# Mutating a minibinder against a cyclic di-GMP-binding protein

The target is a cyclic diguanosine monophosphate-binding protein from Pseudomonadota: MNIPSQGCQRLFSRVPFHAPVRLHLTNQTLDVELLDIALRGALVRIDTAAPVALQEPCRLVLPLATEEDSIEMHGVVVHLEGPNVGISCQDIDVASLTSLRRLLELNTGDAELMDRELSLLFAKR

The starting binder has 63 residues: MKKIIEVEFKEGEFERVVKEEQKKYKIKSWRIKFDEDGIYLYPEKKGEEDEDIVIRMRYVPPQ

In silico complex, binder last:
Amino acid sequence: MNIPSQGCQRLFSRVPFHAPVRLHLTNQTLDVELLDIALRGALVRIDTAAPVALQEPCRLVLPLATEEDSIEMHGVVVHLEGPNVGISCQDIDVASLTSLRRLLELNTGDAELMDRELSLLFAKR
Amino acid sequence: MKKIIEVEFKEGEFERVVKEEQKKYKIKSWRIKFDEDGIYLYPEKKGEEDEDIVIRMRYVPPQ
Repeated sequence: MNIPSQGCQRLFSRVPFHAPVRLHLTNQTLDVELLDIALRGALVRIDTAAPVALQEPCRLVLPLATEEDSIEMHGVVVHLEGPNVGISCQDIDVASLTSLRRLLELNTGDAELMDRELSLLFAKR
Repeated sequence: MKKIIEVEFKEGEFERVVKEEQKKYKIKSWRIKFDEDGIYLYPEKKGEEDEDIVIRMRYVPPQ
């Protein structure tokens, strides 16, 4: 049974994807490890003692195999647990969304995953 | 002046509709913002005449 309780527990698939990413915070830029990514956000691991605050605005940049392509996600920090930092996506450009769709497709084998998740996001409304 | 235009899409049509609106309003690129009251497209770069257009995307459920 995959019925969500309240909110969005099952509305957005988190795709395990480990890669180096650049995280731009208010006063610092960190090279960190991406642990998973989804339409609405990402989870990263920060192994430094750098201060990170809840609700801090940030910009996540995931370079793709071609250096001209990247996924750039603007968001806020919504989860802090030890070295793990959860980021909620607030906005994303269309080019990055296209790249994210491709990444999700390649890692799940599901070409329509993002379209279904967008539809589910709006249907909740 | 900012003009908010509502545009509908059905399942599977999101990217197509975004690209059609981009061509229609001659916007070089959009920024997609996820807000509590909807999903909005904003012009990312100033490039054409009507740079104050904002699109609010409205999903039309099946049936």

Nothing here is measured: structures and outcomes alike are computed predictions.

The site includes a target strand, Cys89 to Asp93, and helical residues such as Val94, Leu118 and Phe122. The binder's second strand pairs with the target strand, while its helix and other strands supply side-chain contacts. Each mutant is made from, and compared with, the best design so far, called the parent.

## Gly12 to Ala, Phe14 to Gly, Glu44 to Gln

In the binder, loop residue Gly12 grazes target Asp115, helical Phe14 rests on target Leu97 and Leu118, and Glu44 sits near the like-charged target Asp93. What would you anticipate from these mutations?

Result: A predicted decline, with no reliable pose. Glycine removes a hydrophobic ring and tends to destabilize helices, making position 14 the likeliest cause, though it is not tested alone.

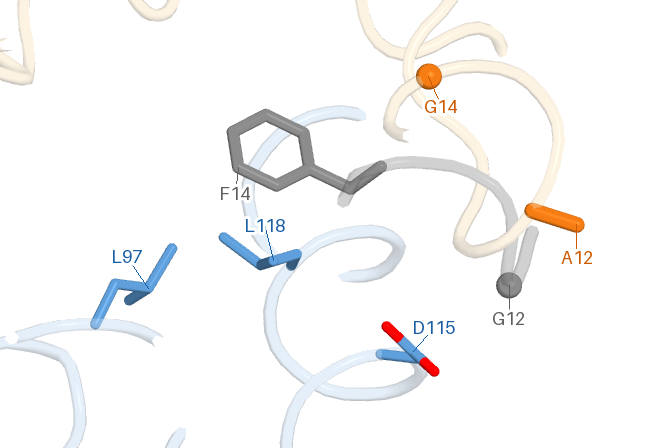
Phe14 to Gly and Gly12 to Ala, overlaid on the parent's pose, with old side chains gray, new ones orange, and target Leu97, Asp115 and Leu118 blue. Throughout, dashed lines are the polar contacts of just the one model drawn; a bond that most other predictions lack is treated as absent in the text.

## Phe9 to Tyr, Arg31 to Pro, Met57 to Gln

Binder Phe9 contacts target Phe122, which Met57 only brushes. On the pairing strand, Arg31 forms salt bridges with target Asp91 and Asp93. Does this mutant outperform the parent?

Result: No, it is predicted to underperform, and its placement is uncertain. Proline cannot form those bridges and may distort the strand, though the other mutations could contribute.

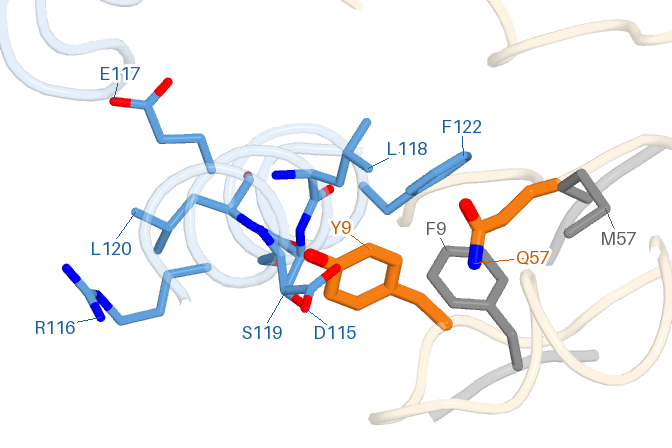
Phe9 to Tyr and Met57 to Gln, overlaid on the parent's pose near target Ser119 and Phe122.

## Ile39 to Pro

Ile39, on the binder's third strand, lies against target Leu121 and Phe122. Does proline help or harm?

Result: It helps predicted binding greatly, and this mutant becomes the parent. Pro39 keeps only the Phe122 contact. Binder Phe9 now reaches target Ser119 and Glu11 meets target Asp115 and Arg116, while Glu15 loses its polar links to target Thr98 and Arg101. Proline's own contacts don't explain the gain; it may shift how the binder seats.

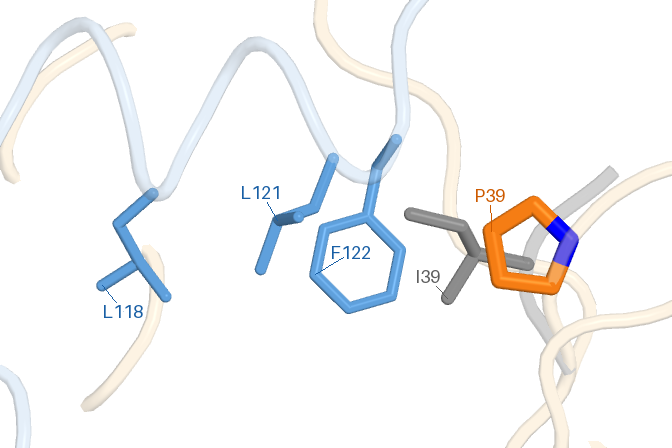
Ile39 to Pro beside target Leu118, Leu121 and Phe122.

## Phe9 to Met, Gly12 to Ser, Ile32 to His

Binder Phe9 touches target Ser119 and Phe122, and Gly12 skims Ser119. Binder Ile32 pairs its backbone with target Ile92 and contacts Val94 and Phe122. What outcome would you expect?

Result: A large predicted decline, leaving no trustworthy pose. Polar histidine plausibly suits this greasy patch poorly, but its effect can't be separated from the others.

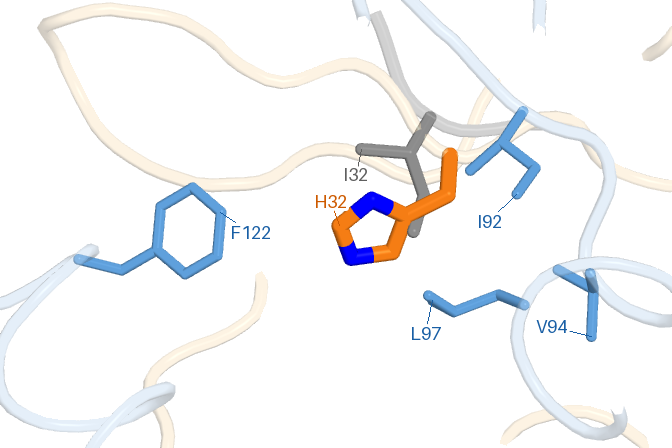
Ile32 to His among target Ile92, Val94, Leu97 and Phe122.

## Tyr59 to His

Tyr59, on the binder's fourth strand, spans target Ser119, Leu120, Phe122 and Ala123, with a backbone hydrogen bond to Phe122. Does histidine do better?

Result: No, modelled binding is worse. Only the Ser119 contact survives, suggesting that the smaller, more polar ring cannot hold this stretch of the target.

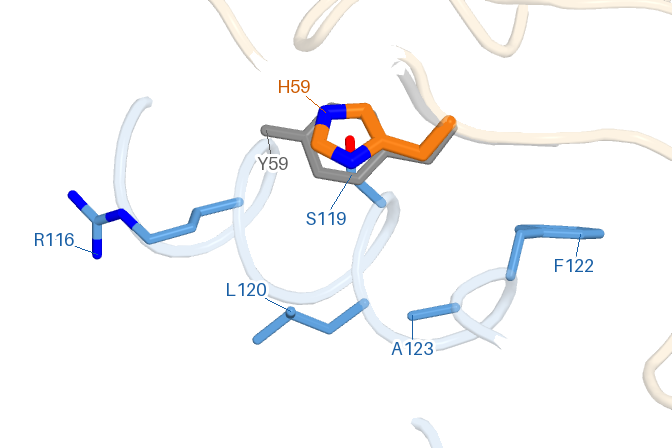
Tyr59 to His with target Ser119, Leu120, Phe122 and Ala123.

## Gly38 to Glu, Pro39 to Ile, Tyr59 to Phe

Binder loop residue Gly38 has no lasting target contact, Pro39 touches target Phe122, and Tyr59 covers Phe122 and its neighbors. Do these mutations help or harm?

Result: They harm predicted binding badly, and no dependable pose emerges. Undoing the favorable proline is a likely cause, and losing a flexible glycine next door may add strain.

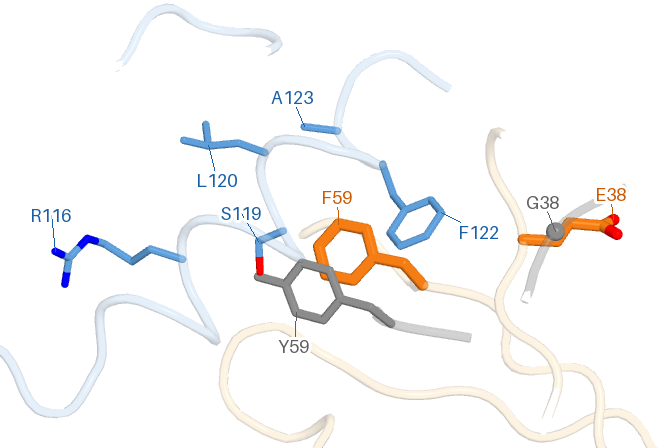
Tyr59 to Phe and Gly38 to Glu with target Ser119, Leu120 and Phe122.

## Glu11 to Met, Glu15 to Asp, Phe34 to Tyr

Binder loop residue Glu11 touches target Asp115 and forms a salt bridge with Arg116, while helical Glu15 grazes target Thr98. Binder Phe34 nestles against target Arg40, Cys89, Gln90 and Leu121. What would you anticipate?

Result: Essentially no predicted change, so the parent stays. Met11 loses the bridge but adds target Ser119, Asp15 bridges to target Arg101, and Tyr34 keeps the old contacts. Elsewhere, binder Gly12 gains a hydrogen bond to target Asp115 and Tyr59 leaves target Leu120. Gains and losses may cancel.

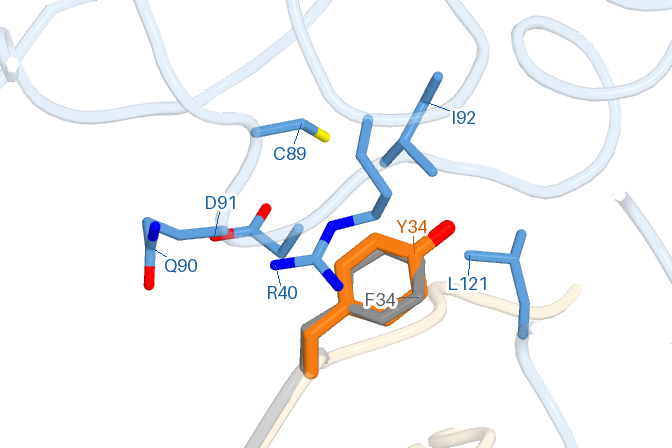
Phe34 to Tyr against target Arg40, Cys89, Gln90 and Leu121.

## Arg31 to Gln

Binder Arg31 forms a salt bridge with target Asp91 and lies along Ile92 and Asp93. Does glutamine outperform it?

Result: No, it underperforms in the prediction. Gln31 keeps the packing but trades the salt bridge for a hydrogen bond. This acidic strand appears to prefer a positive partner.

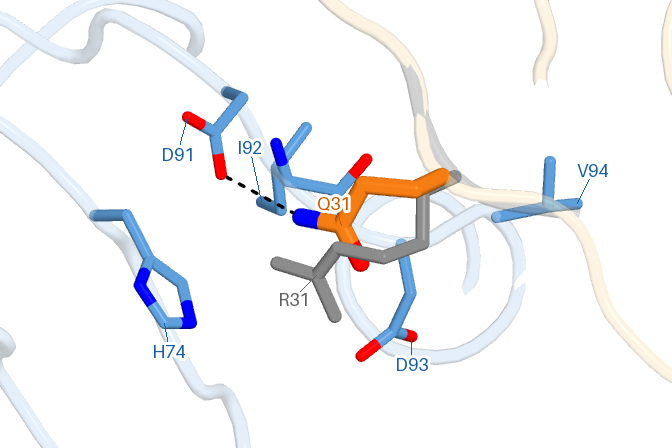
Arg31 to Gln opposite target Asp91, Ile92 and Asp93.

## Val18 to Glu

Val18, on the binder's helix, only just reaches target Val94. Is glutamate a help or a harm?

Result: A harm to predicted binding. Glu18 makes fuller contact with Val94, but binder Glu11 loses its packing against target Asp115. A charge beside a hydrophobic side chain probably costs more than the contact returns.

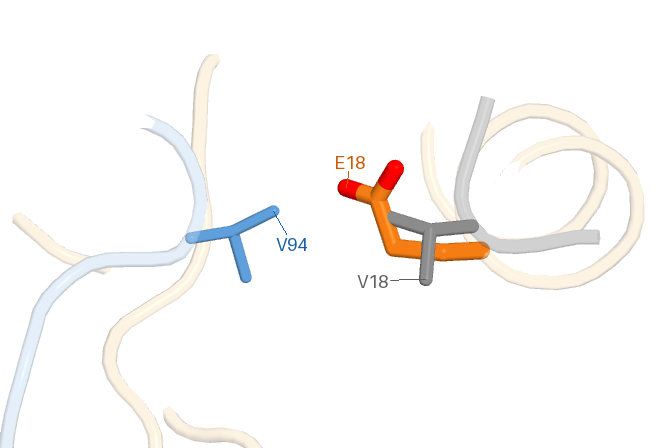
Val18 to Glu next to target Val94.

## Phe14 to Leu, Lys33 to Arg, Arg58 to Glu

Binder Phe14 sits on target Leu118 and Phe122, Lys33 touches target Asp91, and Arg58 lies against the like-charged target Lys124. What do you expect?

Result: A decline in computed binding. Leu14 keeps both partners and Arg33 gains a salt bridge to Asp91, but Glu58 leaves Lys124 and binder Tyr59 loses target Ala123. Thinner packing may outweigh the better-matched charges, though no single mutation can be blamed.

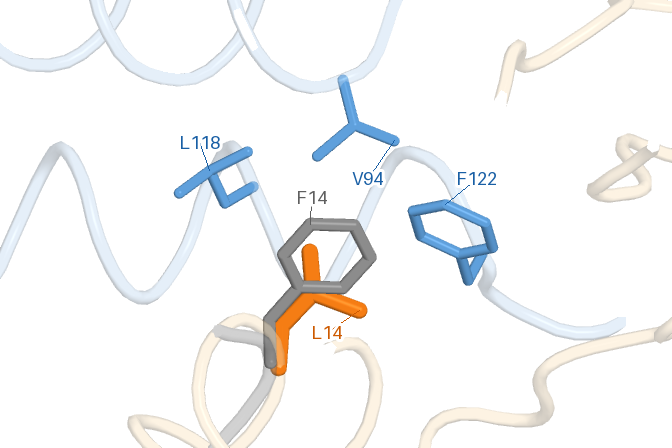
Phe14 to Leu with target Val94, Leu118 and Phe122.

## Tyr42 to Val

Tyr42, on the binder's third strand, touches target Asp91 and hydrogen bonds to it. Does the valine mutant beat the parent?

Result: No, it is predicted to bind less well. Val42 makes no consistent target contact, presumably because it lacks tyrosine's reach and hydroxyl group.

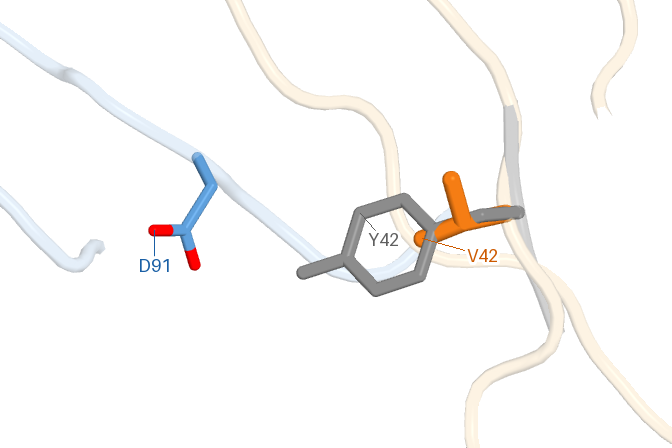
Tyr42 to Val near target Asp91.

## Trp30 to Phe, Ile32 to Val, Asp35 to Glu

On the binder's pairing strand, Trp30 and Ile32 both lean on target Val94, and Ile32 also meets target Phe122. Loop residue Asp35 has no regular target partner. Do the mutations help or harm?

Result: They help predicted binding, and all three are carried forward. Phe30 and Val32 keep their backbone hydrogen bonds and Val32 still meets Phe122, but neither packs against Val94. Binder Glu15 gains contact with target Thr98. Smaller side chains may let the binder settle more comfortably, though the credit belongs to the set.

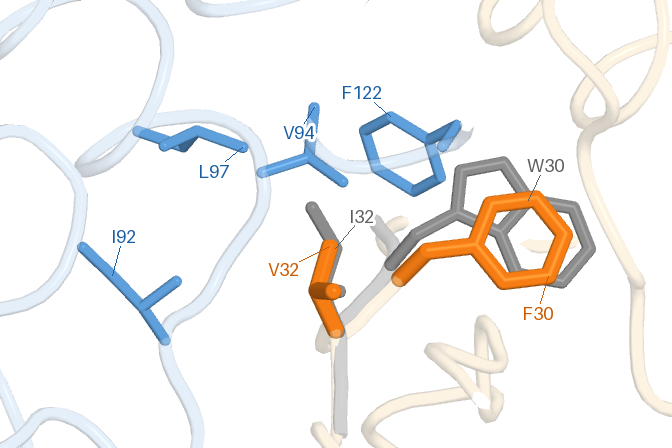
Ile32 to Val and Trp30 to Phe with target Ile92, Val94 and Phe122.

## Lys33 to Ile, Phe34 to Tyr, Tyr59 to Phe

Binder Lys33 touches target Asp91, Phe34 occupies the patch around target Cys89, and Tyr59 the patch around target Phe122. What outcome would you anticipate?

Result: Essentially no change in modelled binding, and the parent is kept. The contacts persist, except that Tyr34 misses target Leu121. The rings at 34 and 59 seem to matter more than their hydroxyls.

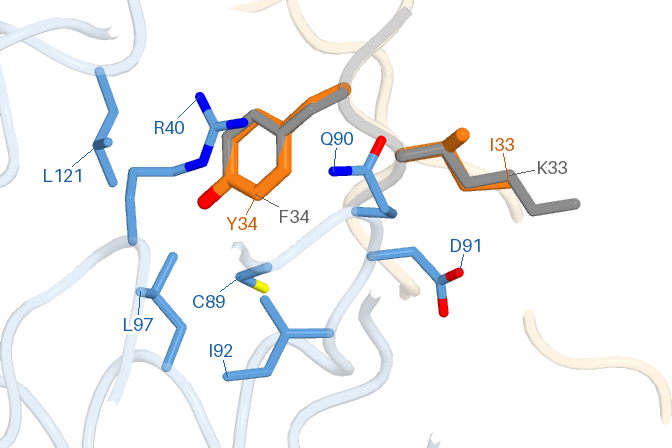
Phe34 to Tyr and Lys33 to Ile with target Arg40, Cys89, Gln90 and Asp91.

## Arg58 to Asn

Arg58, on the binder's fourth strand, rests against target Lys124. Does asparagine outperform it?

Result: No, they are predicted to perform alike, so arginine stays. Asn58 touches Lys124 too, suggesting that this contact needs neither length nor positive charge.

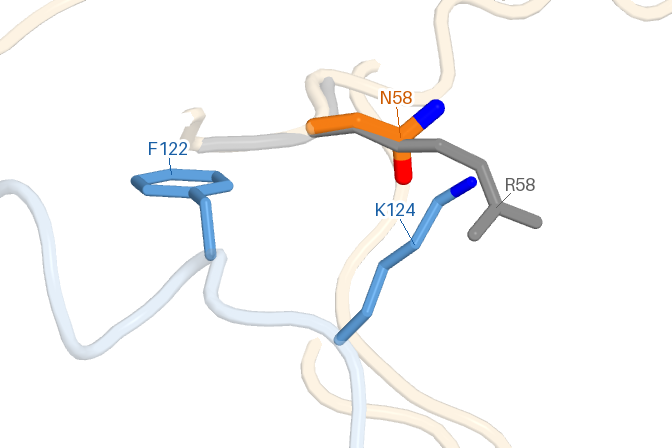
Arg58 to Asn beside target Phe122 and Lys124.

## Phe30 to Trp, Val32 to Ile, Pro39 to Gly

Binder Phe30 and Val32 make backbone hydrogen bonds to target Val94 and Ile92, respectively, while Val32 and Pro39 touch target Phe122. Is this combination helpful or harmful?

Result: Harmful, by prediction. Packing on Val94 returns, but Gly39 hardly reaches Phe122 and binder Leu41 loses it. Binder Phe34 shifts its contacts, and Glu36 gains a backbone bond to target Arg125. Restored bulk, a more flexible position 39, or both could be responsible.

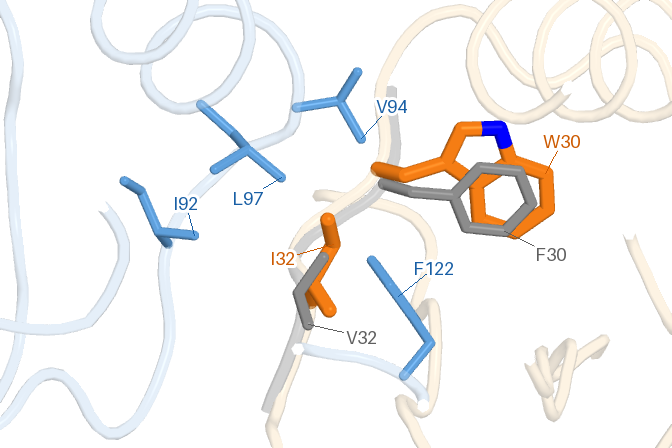
Val32 to Ile and Phe30 to Trp with target Ile92, Val94 and Phe122.

## Glu21 to Leu

Glu21, on the binder's helix, makes no sustained contact with the target. What would you expect from leucine?

Result: Essentially no predicted change, and the parent stands. Leu21 doesn't engage the target either, which probably explains the indifference.

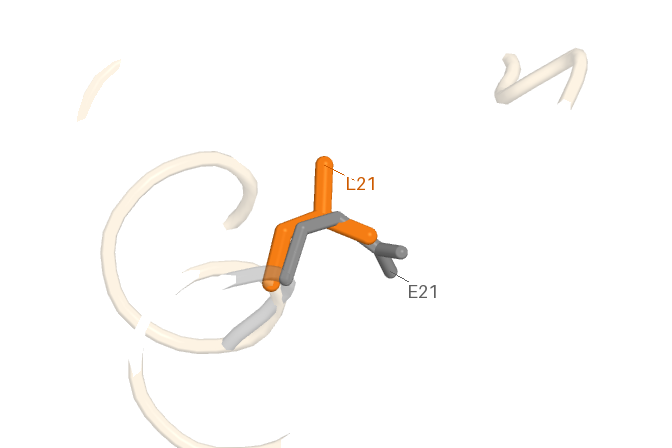
Glu21 to Leu, with no target residue close enough to draw.

## Val18 to Ser, Phe30 to Tyr, Pro39 to Leu

Binder Val18 touches target Val94, Phe30 bonds to that residue's backbone, and Pro39 meets target Phe122. Does this mutant outperform the parent?

Result: No, it is predicted to fall far short, with no convincing pose. Losing proline again is a plausible cause, although added polarity near Val94 may contribute.

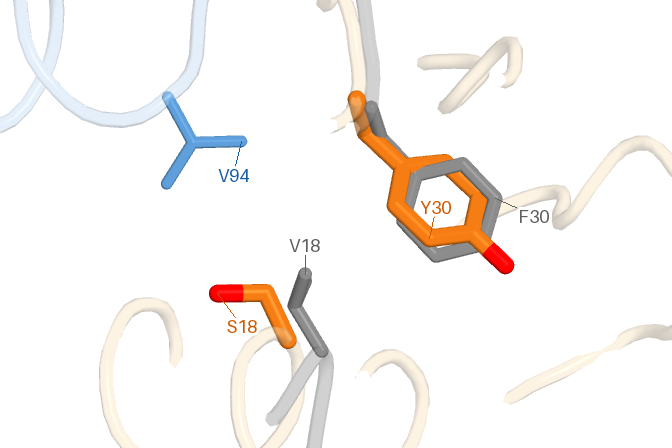
Phe30 to Tyr and Val18 to Ser around target Val94.

## The final design

The best design carries Trp30 to Phe, Ile32 to Val, Asp35 to Glu and Ile39 to Pro. Its interface is confidently modelled, and its predicted binding is far better than the starting binder's.

Its sequence is: MKKIIEVEFKEGEFERVVKEEQKKYKIKSFRVKFEEDGPYLYPEKKGEEDEDIVIRMRYVPPQ

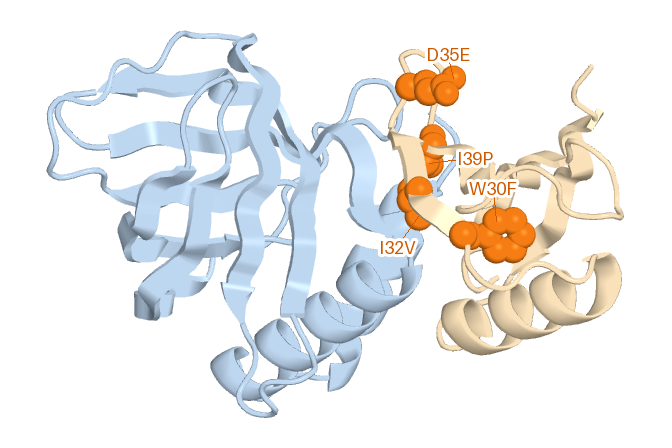
The final complex, with the target pale blue, the binder pale orange, and side chains that differ from the start as orange spheres.

## What this target wants

The predictions favor a binder strand whose backbone pairs with target Val94, Ile92 and Gln90 through positions 30, 32 and 34. Phe30 and Val32 are favored over bulkier residues, as a set with Glu35, and position 34 appears to accept Phe or Tyr. Target Asp91 is best served by a positive Arg31 and a long hydrogen-bond donor such as Tyr42.

Around target Phe122, they favor a hydrophobic shell of binder Phe9, Phe14, Val32, Pro39, Leu41 and Met57, with Tyr or Phe at 59. Proline at 39 gives the clearest single gain, and every mutant replacing it fares worse, though always alongside other mutations. Positions 21 and 58 look more forgiving.

The clearest things to avoid are glutamate at 18, glutamine at 31, valine at 42 and histidine at 59. Glycine at 14, proline at 31 and histidine at 32 are also suspect, but appear only in combinations.